# Side-chain changes in an antibody Fv modeled against a DUF86 domain-containing protein

The target was a DUF86 domain-containing protein from Bacteria candidate phyla.

Target sequence: MFLGLFGGNKSSERGRRATTGFLKPYDKARITSEWGRIEQLVSAGSPSAIKEAVLAADKLLDYALAQISSGETMGERLKNSFSAFPRDVYQGLWDAHKARNAMVHEINYDLSVLMAKEVLGKFKRGFMALGASLSN

Starting Fv, numbered sequentially along each chain: VH: EVQLVESGGGLVQPGGSLRLSCAASGFTLSDYLMVWVRQAPGKGLEWVAFIFLYDGDTYYADTMKGRFTISRDNSKNTLYLQMNSLRAEDTAVYYCTRHDNKPFGFDVWGQGTLVTVSS VL: DIQMTQSPSSLSASVGDRVTITCSASSSVLNLYWYQQKPGKSPKPWIYRASNLDSGVPSRFSGSGSGTDFTLTISSLQPEDFATYYCQHDNPLSFTFGQGTKVEIK

Predicted starting complex, target first:
């Protein structure tokens, strides 16, 4: 029967929306690649490399959320993606994003290597929950 | 035991107001996304309002915007729905429910409280 | 908002029948849930993420689908399955339900 016709209008979806509700293989591969760069920054260990790693992870999250959810800002996309993650994973992403904001906006905020690794672990679990293959 | 218990429903004239309460027990209400959902007699389920757990921002379905206010009192572990300018189409059973964002969705529901708007 | 359309709105079937309920979304949804509601009772969680049975749900129930088109199936209808079934999505941050499908015994 013609059931394939009822859900097969690919052009109308591409023309009206920026998101598909889930990550495509290309997006997963891009996240995996960029995560490798982030881990190299952490291995470098300097305060500036750690700051850069956290900023890059937050930006990569924004990219990922833009593929799966609507919203004009990262804040909107993060809220709209509430159900994309297990409860504990989403809590971690919220906290990681707040830590990134504190690092950027607060003069006296200092992020140690240990704290940065914890923040990055929260981002990592988020990407894995979306289906990205990340090692370690 | 995890429970939600709604109260405050009743008969009210059009244009009137009611305040619904939802007492939570067995869990901390502010740890969950709390939602009011209503069901008109013989009709389906319709979300009304919710509070986002992480920042306390409130959201409303378009049809309720401006007339209803959701709030919570964390010291009493209680959710509220202030309903103003009530109309006949607001007649429904009102449920409070909590959302666990994955994997469960709306995992705990109260028994509901009936609001009847009639002259 | 994403609109959710269930089909059929009601059906009558005999014990032992295979029952299929569909849910269509106006655009892709992230998660799709199913709830069972019996008259005079509050809804019960039934299926989460389209295909995962909630605790205590009999194995005769199954869910399938992704994107915009979803199905709930009862392989062999039992007397306790007479209820109204609702689909629901929660992305974007809103909680739209389908209009419901009432399953009645012949």
């Amino acid at each position: 029967m013609f059931l394939g016709l009822f859900g097969g209008n690919k052009s109308s979806e591409r023309g009206r929306r920026a998101t598909t509700g889930f990550l495509k293989p290309y997006d997963k591969a891009r996240i995996t690649s960029e995560w490798g760069r982030i881990e190299q920054l952490v291995s470098a260990g300097s305060p500036s490399a750690i700051k850069e790693a956290v900023l890059a992870a937050d930006k990569l999250l924004d990219y990922a959320l833009a593929q799966i959810s609507s919203g004009e800002t990262m804040g909107e996309r993060l809220k709209n993606s509430f159900s994309a993650f297990p409860r504990d994973v989403y809590q971690g992403l919220w906290d990681a994003h707040k830590a990134r904001n504190a690092m950027v906006h607060e003069i006296n905020y200092d992020l140690s290597v240990l704290m940065a690794k914890e923040v990055l672990g929260k981002f990592k679990r988020g990407f894995m929950a979306l289906g990205a293959s990340l090692s370690n | 035991e995890v429970q939600l218990v709604e109260s405050g429903g009743g008969l009210v004239q059009p244009g009137g107001s009611l305040r619904l309460s939802c007492a939570a027990s067995g869990f901390t209400l502010s740890d969950y996304l709390m939602v009011w959902v209503r069901q008109a007699p013989g009709k389906g389920l319709e979300w009304v309002a919710f509070i986002f757990l992480y920042d306390g921002d409130t959201y409303y379905a378009d049809t309720m915007k401006g007339r209803f206010t959701i709030s919570r009192d964390n010291s009493k572990n209680t959710l509220y729905l202030q309903m103003n300018s009530l109309r006949a189409e607001d007649t429904a059973v009102y449920y409070c429910t909590r959302h666990d964002n994955k994997p469960f969705g709306f995992d705990v529901w109260g028994q509901g409280t009936l609001v009847t708007v009639s002259s | 908002d994403i609109q959710m359309t269930q089909s059929p709105s009601s059906l009558s079937a005999s014990v032992g029948d295979r029952v299929t309920i569909t849910c269509s979304a106006s655009s892709s949804v992230l998660n799709l849930y199913w709830y069972q509601q019996k008259p005079g009772k509050s809804p019960k969680p039934w299926i989460y993420r389209a295909s995962n049975l909630d605790s205590g749900v009999p194995s005769r129930f199954s869910g399938s689908g992704s994107g915009t088109d979803f199905t709930l199936t009862i392989s062999s209808l039992q007397p306790e399955d007479f209820a109204t079934y609702y689909c629901q999505h929660d992305n974007p941050l809103s909680f739209t339900f389908g209009q419901g499908t009432k399953v009645e015994i012949k």

All structures here were computed, so every effect on binding is a prediction, not a measurement.

## 1. Heavy F52W + Y54S

Heavy F52W + Y54S underperformed the starting design badly in silico. In CDR-H2, Phe52 and Tyr54 had both rested against target Phe82, Tyr90 and Trp94. The mutant could not be placed reliably. Enlarging one ring while removing the other may have spoiled the fit to this aromatic patch.

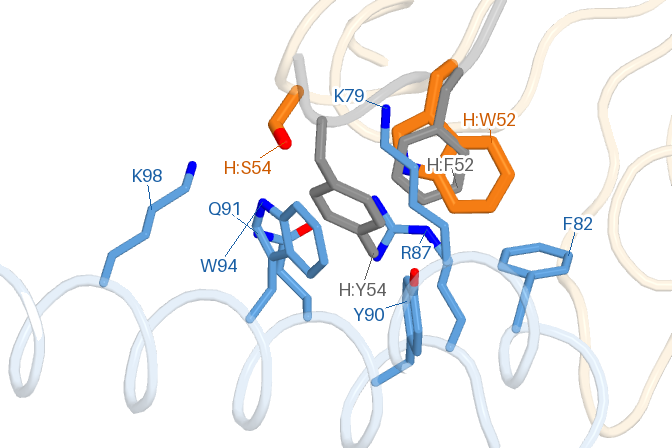
Heavy F52W + Y54S near target Phe82, Tyr90 and Trp94, with old side chains gray, new ones orange and target residues blue. Each close-up shows one of several predicted models, with close polar atoms joined by dashes; the description keeps to bonds found in a majority of the models.

## 2. Heavy K102S + light L93G

Computed binding went down sharply with heavy K102S + light L93G. Lys102, in CDR-H3, had hydrogen-bonded to the backbone of target Ala84 and lain along Phe85 and Pro86. Leu93, in CDR-L3, had covered target Lys79, Asn80 and Phe82. Both changes removed contact surface, a possible reason why no dependable complex emerged.

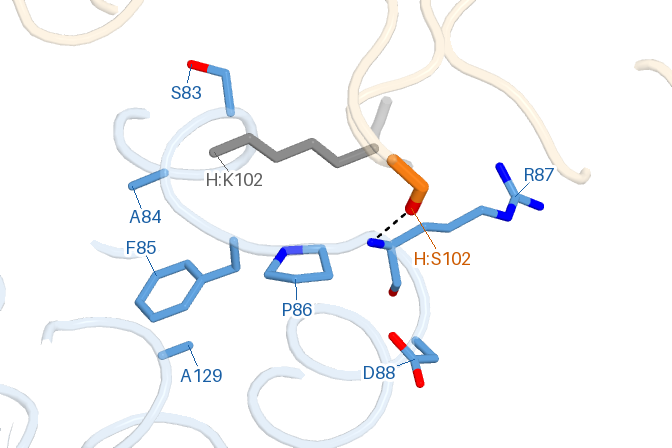
Heavy K102S beside target Ala84, Phe85 and Pro86.

## 3. Heavy Y32D

Heavy Y32D was expected to hurt binding severely. The CDR-H1 tyrosine had leaned against target Arg87. Aspartate offered a complementary charge, yet the binding mode became uncertain, suggesting that charge could not substitute for the ring.

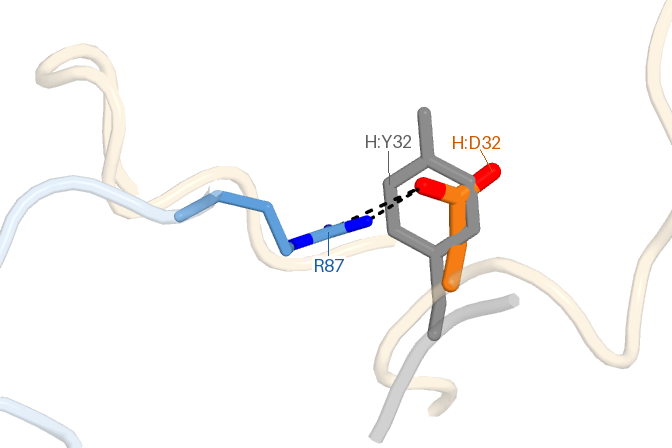
Heavy Y32D next to target Arg87.

## 4. Heavy D100E + light L93D

The predicted effect of heavy D100E + light L93D was strongly negative. Asp100 had only grazed target Arg87, while Leu93 had met target Lys79, Asn80 and Phe82. No reliable arrangement was found. A carboxylate beside Phe82 may have been costly, although the longer heavy-chain acid could also have contributed.

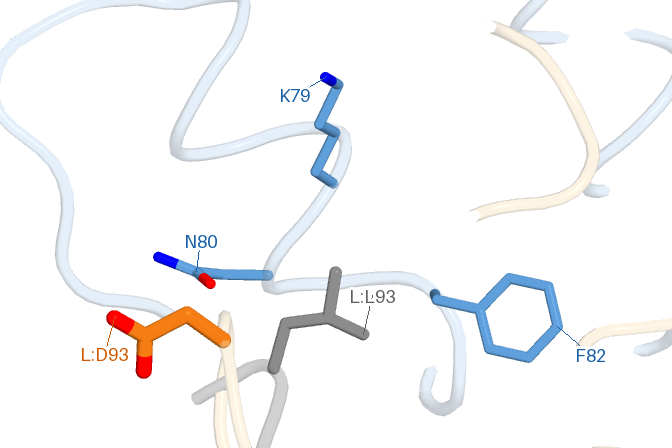
Light L93D, laid onto the earlier design's pose, with target Lys79, Asn80 and Phe82.

## 5. Heavy Y59R + light D90A

Predicted affinity fell with heavy Y59R + light D90A. Tyr59 had hydrogen-bonded to target Lys79, whereas arginine brought a like charge close to it, probably causing repulsion. Light Ala90 still bonded to target Ser83, through its backbone. Heavy His99 lost contact with target Phe82, and light Asn91 lost its bond to the backbone of target Asn80.

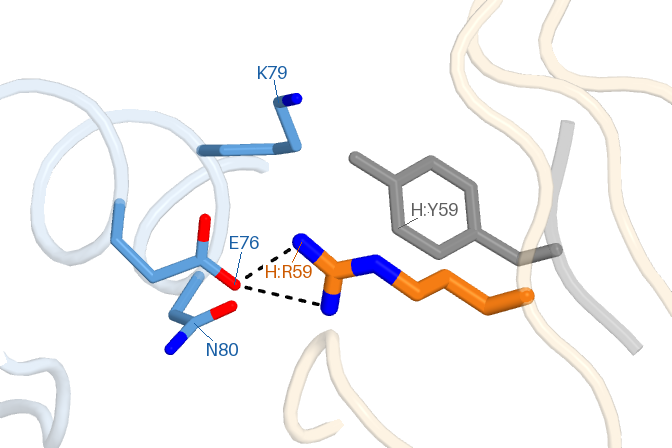
Heavy Y59R near target Glu76, Lys79 and Asn80.

## 6. Heavy F52L

Heavy F52L underperformed by a wide margin in silico. Phe52 had nestled among target Lys79, Phe82, Tyr90 and Trp94, and with leucine the complex could not be modeled convincingly. Hydrophobicity alone seemed insufficient where a flat ring had fitted.

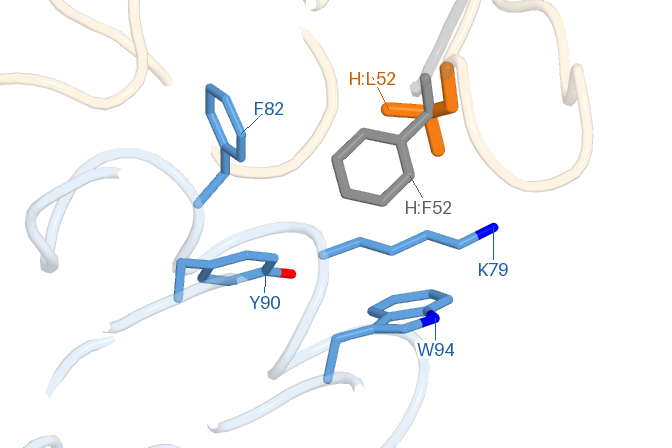
Heavy F52L, laid onto the earlier design's pose, among target Lys79, Phe82, Tyr90 and Trp94.

## 7. Heavy L53F

With heavy L53F, computed binding dropped steeply. Leu53 had touched target Phe82, and the mutant had no trustworthy placement. The bulkier ring may have crowded this part of CDR-H2.

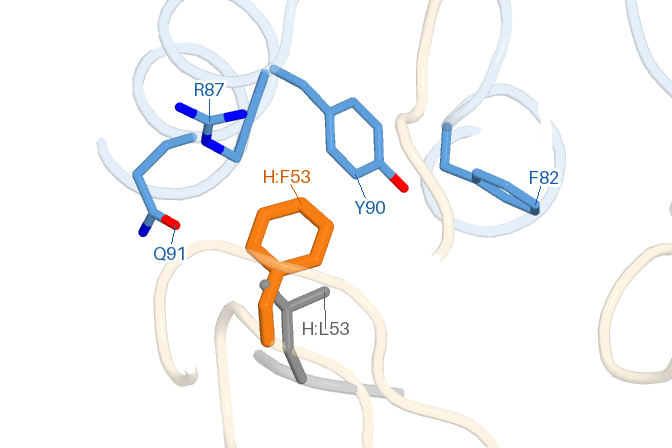
Heavy L53F near target Phe82, Arg87, Tyr90 and Gln91.

## 8. Heavy D31Y + Y54H

Heavy D31Y + Y54H had a large negative predicted effect. Asp31 had bonded through its backbone to target Arg87, and Tyr54 had spanned target Phe82, Tyr90, Gln91 and Trp94. The mutant's position was unresolved, so the contacts could not show whether added bulk or the smaller, more polar ring mattered.

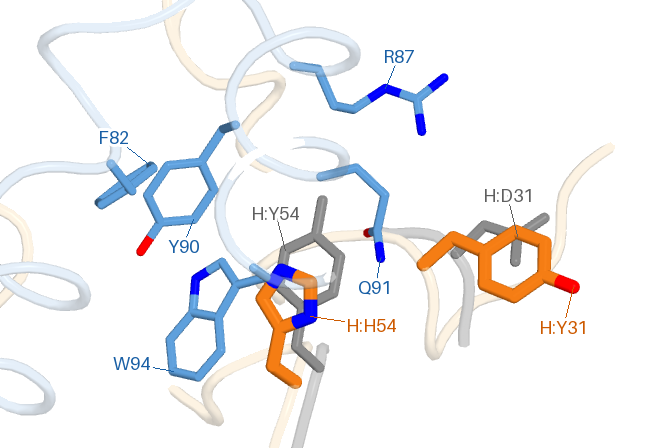
Heavy D31Y + Y54H with target Phe82, Arg87, Tyr90, Gln91 and Trp94.

## 9. Heavy Y54N + N101G

Heavy Y54N + N101G outperformed the starting design in silico and became the current lead. Asn54 kept contact with target Trp94 and hydrogen-bonded to Gln91. Gly101 scarcely reached the target, giving up the asparagine's bonds to the Phe82 and Phe85 backbones.

The Fv settled differently. Target Arg87 gained a hydrogen bond from heavy Tyr32, a salt bridge with heavy Asp100 and contact with heavy Leu53, while light Asn91 and Leu93 lost their bonds to target Asn80. Glycine may have made room for this exchange, but neither change was tested alone.

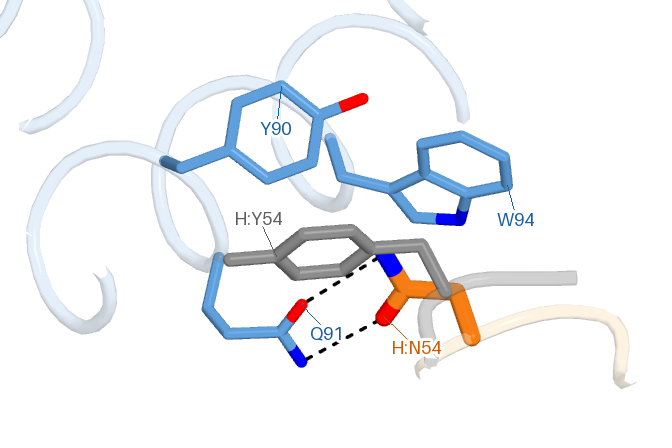
Heavy Y54N near target Tyr90, Gln91 and Trp94, with the old binder laid onto the new pose.

## 10. Light L93Y

Light L93Y lowered predicted affinity relative to the current lead. Leucine had contacted target Lys79; tyrosine met target Lys10 and Asn80 instead. Light Leu30 traded target Ala84 for Phe22, and light Asp90 lost a backbone bond to target Ser83. The larger ring seemed to disturb its neighbors.

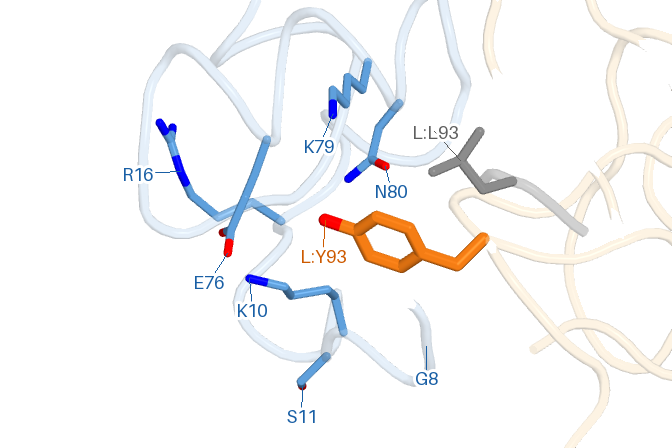
Light L93Y near target Lys10, Lys79 and Asn80.

## 11. Heavy L53S + G101A

Heavy L53S + G101A was expected to hurt considerably. Leu53 had reached target Phe82, Arg87 and Gln91, while serine made no lasting contact. Ala101 touched target Ser83, and the Fv moved. The light chain gained contacts with target Phe22 and Phe82, but heavy Tyr32, His99 and Lys102 lost interactions with target Arg87, Phe82 and Phe85, respectively. Either change could have unseated the heavy-chain loops.

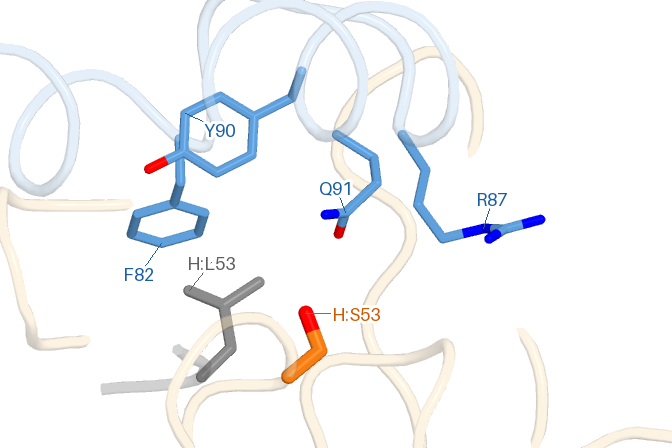
Heavy L53S near target Phe82, Arg87 and Gln91.

## 12. Heavy N54Y + K102Y

Computed binding went up with heavy N54Y + K102Y, which became the current lead and retained Gly101. The restored Tyr54 exchanged a hydrogen bond to target Gln91 for broad contact with Phe82, Tyr90, Gln91 and Trp94. Tyr102 lay against target Phe85 and Pro86, without the lysine's backbone bond to Phe85.

As the Fv repositioned, light Ser28, Asn31 and Asn91 gained interactions with target Thr20, Ser83 and Ile68, respectively, while heavy Tyr32 and Leu53 drew away from target Arg87. Rings plausibly suited both patches, though their contributions were not separated.

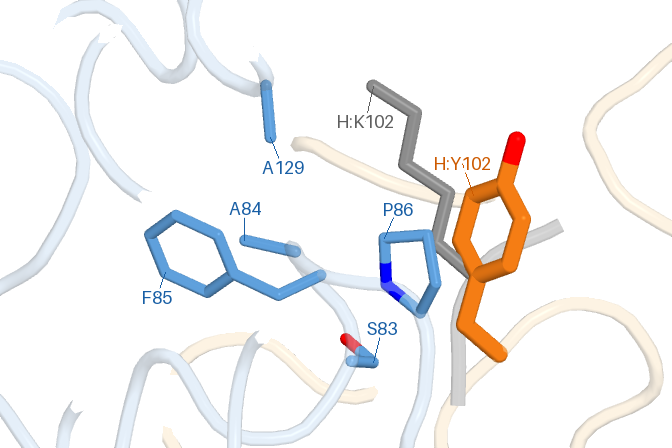
Heavy K102Y beside target Ala84, Phe85 and Pro86.

## 13. Heavy Y32D

Applied to the current lead, heavy Y32D made predicted affinity fall sharply. Tyr32 had only brushed target Arg87, and aspartate formed a salt bridge with it, but light Asn91 lost its interactions with target Ile68 and Ser69. These contacts did not readily explain so large a loss; the ring may also have supported the binder's own loops.

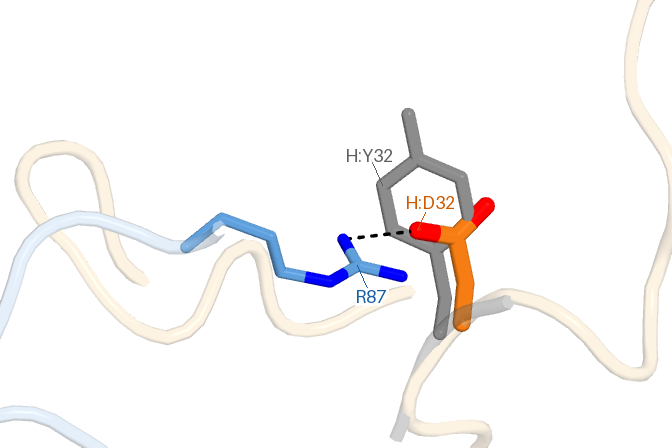
Heavy Y32D beside target Arg87, with the old binder laid onto the new pose.

## 14. Heavy L53P

The predicted effect of heavy L53P was positive, and this mutant became the current lead. Leucine had touched target Phe82, whereas proline had no persistent target contact. The Fv shifted: heavy Tyr32 regained its contact and hydrogen bond with target Arg87, and heavy Tyr54 left target Phe82 but bonded through its backbone to Trp94. The light-chain interactions with target Thr20 and Ile68 disappeared. Proline restricts the backbone, so it probably helped by shaping CDR-H2.

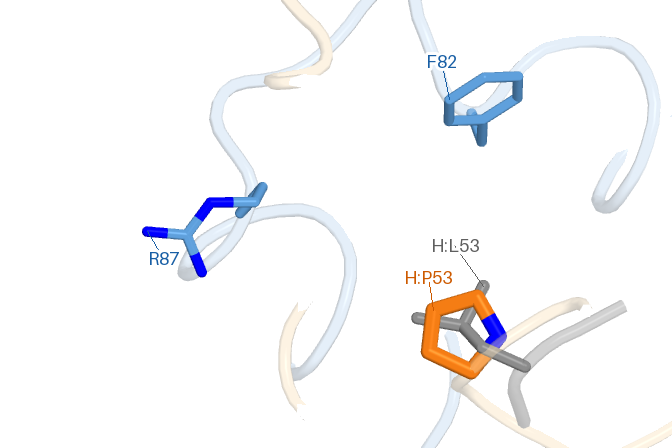
Heavy L53P near target Phe82 and Arg87.

## 15. Light P92L + F95Y

Light P92L + F95Y fell far short of the current lead in silico. Leu92 contacted target Asn80 as proline had, but Tyr95 did not keep the phenylalanine's contact with target Phe82. In the altered complex, heavy Tyr54 regained target Phe82 but lost its backbone bond to Trp94, and light Leu93 lost its bond to target Asn80. A looser CDR-L3 or a poorly accommodated hydroxyl could have been responsible.

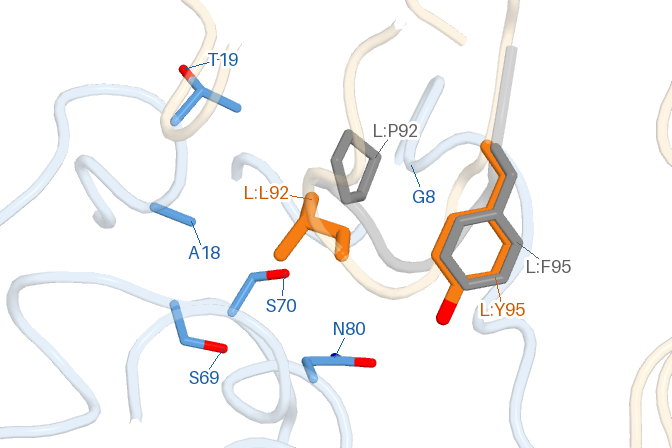
Light P92L + F95Y near target Ser69, Ser70 and Asn80, with the old binder laid onto the new pose.

## 16. Heavy F52D + Y54F

Computed binding went down drastically with heavy F52D + Y54F. Both original rings had contacted target Tyr90 and Trp94, and the mutant yielded no credible complex. Placing a charge in the aromatic patch seemed the likelier cause, although loss of the Tyr54 hydroxyl was never tested alone.

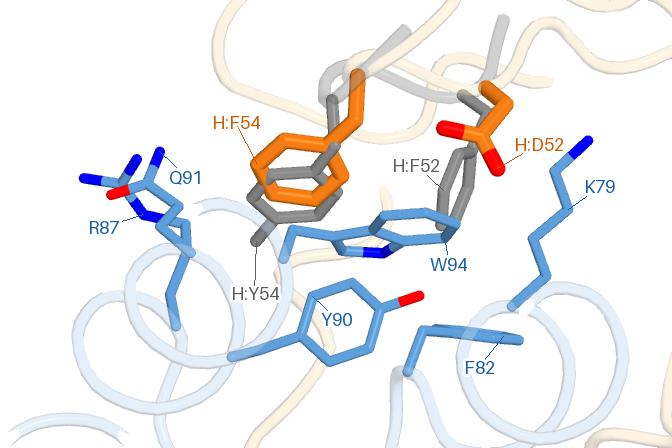
Heavy F52D + Y54F among target Lys79, Phe82, Tyr90 and Trp94.

## The final design and the target's preferences

The best design was mutant 14, which differed from the start by heavy L53P + N101G + K102Y. Its predicted binding was far better, and its interface was modeled with confidence.

Final sequence: VH: EVQLVESGGGLVQPGGSLRLSCAASGFTLSDYLMVWVRQAPGKGLEWVAFIFPYDGDTYYADTMKGRFTISRDNSKNTLYLQMNSLRAEDTAVYYCTRHDGYPFGFDVWGQGTLVTVSS VL: DIQMTQSPSSLSASVGDRVTITCSASSSVLNLYWYQQKPGKSPKPWIYRASNLDSGVPSRFSGSGSGTDFTLTISSLQPEDFATYYCQHDNPLSFTFGQGTKVEIK

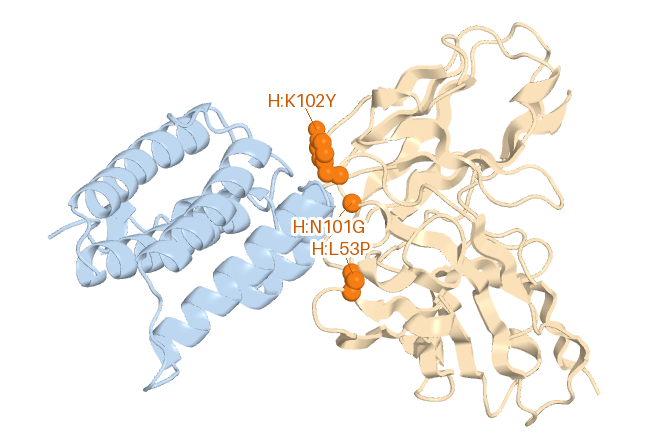
The whole final complex, with the target pale blue, the binder pale orange and side chains that differ from the start as orange spheres.

The predictions favored aromatic rings against the target's hydrophobic surfaces: heavy Phe52 and Tyr54 at the patch formed by Phe82, Tyr90 and Trp94, and heavy Tyr102 along Ala84 to Pro86. Heavy Leu33 and His99 and light Leu93 and Phe95 also surrounded target Phe82. Position 54 had some latitude, since asparagine appeared there in one improved mutant.

Target Lys79 was matched by acidic heavy Asp55 and Asp57 and the hydroxyl of heavy Tyr59, and target Arg87 by heavy Asp100 and Tyr32. Light Asn31, Asp90, Asn91 and Leu93 supplied hydrogen bonds to target Ser83 and Asn80. Proline at heavy 53 and glycine at heavy 101, the latter never isolated, seemed to serve loop shape more than contact.

The predictions argued against replacing heavy Phe52 or light Leu93, putting aspartate at heavy 32 or phenylalanine at heavy 53, and, on evidence from paired changes, placing a positive charge beside target Lys79 or altering light Pro92 and Phe95 together.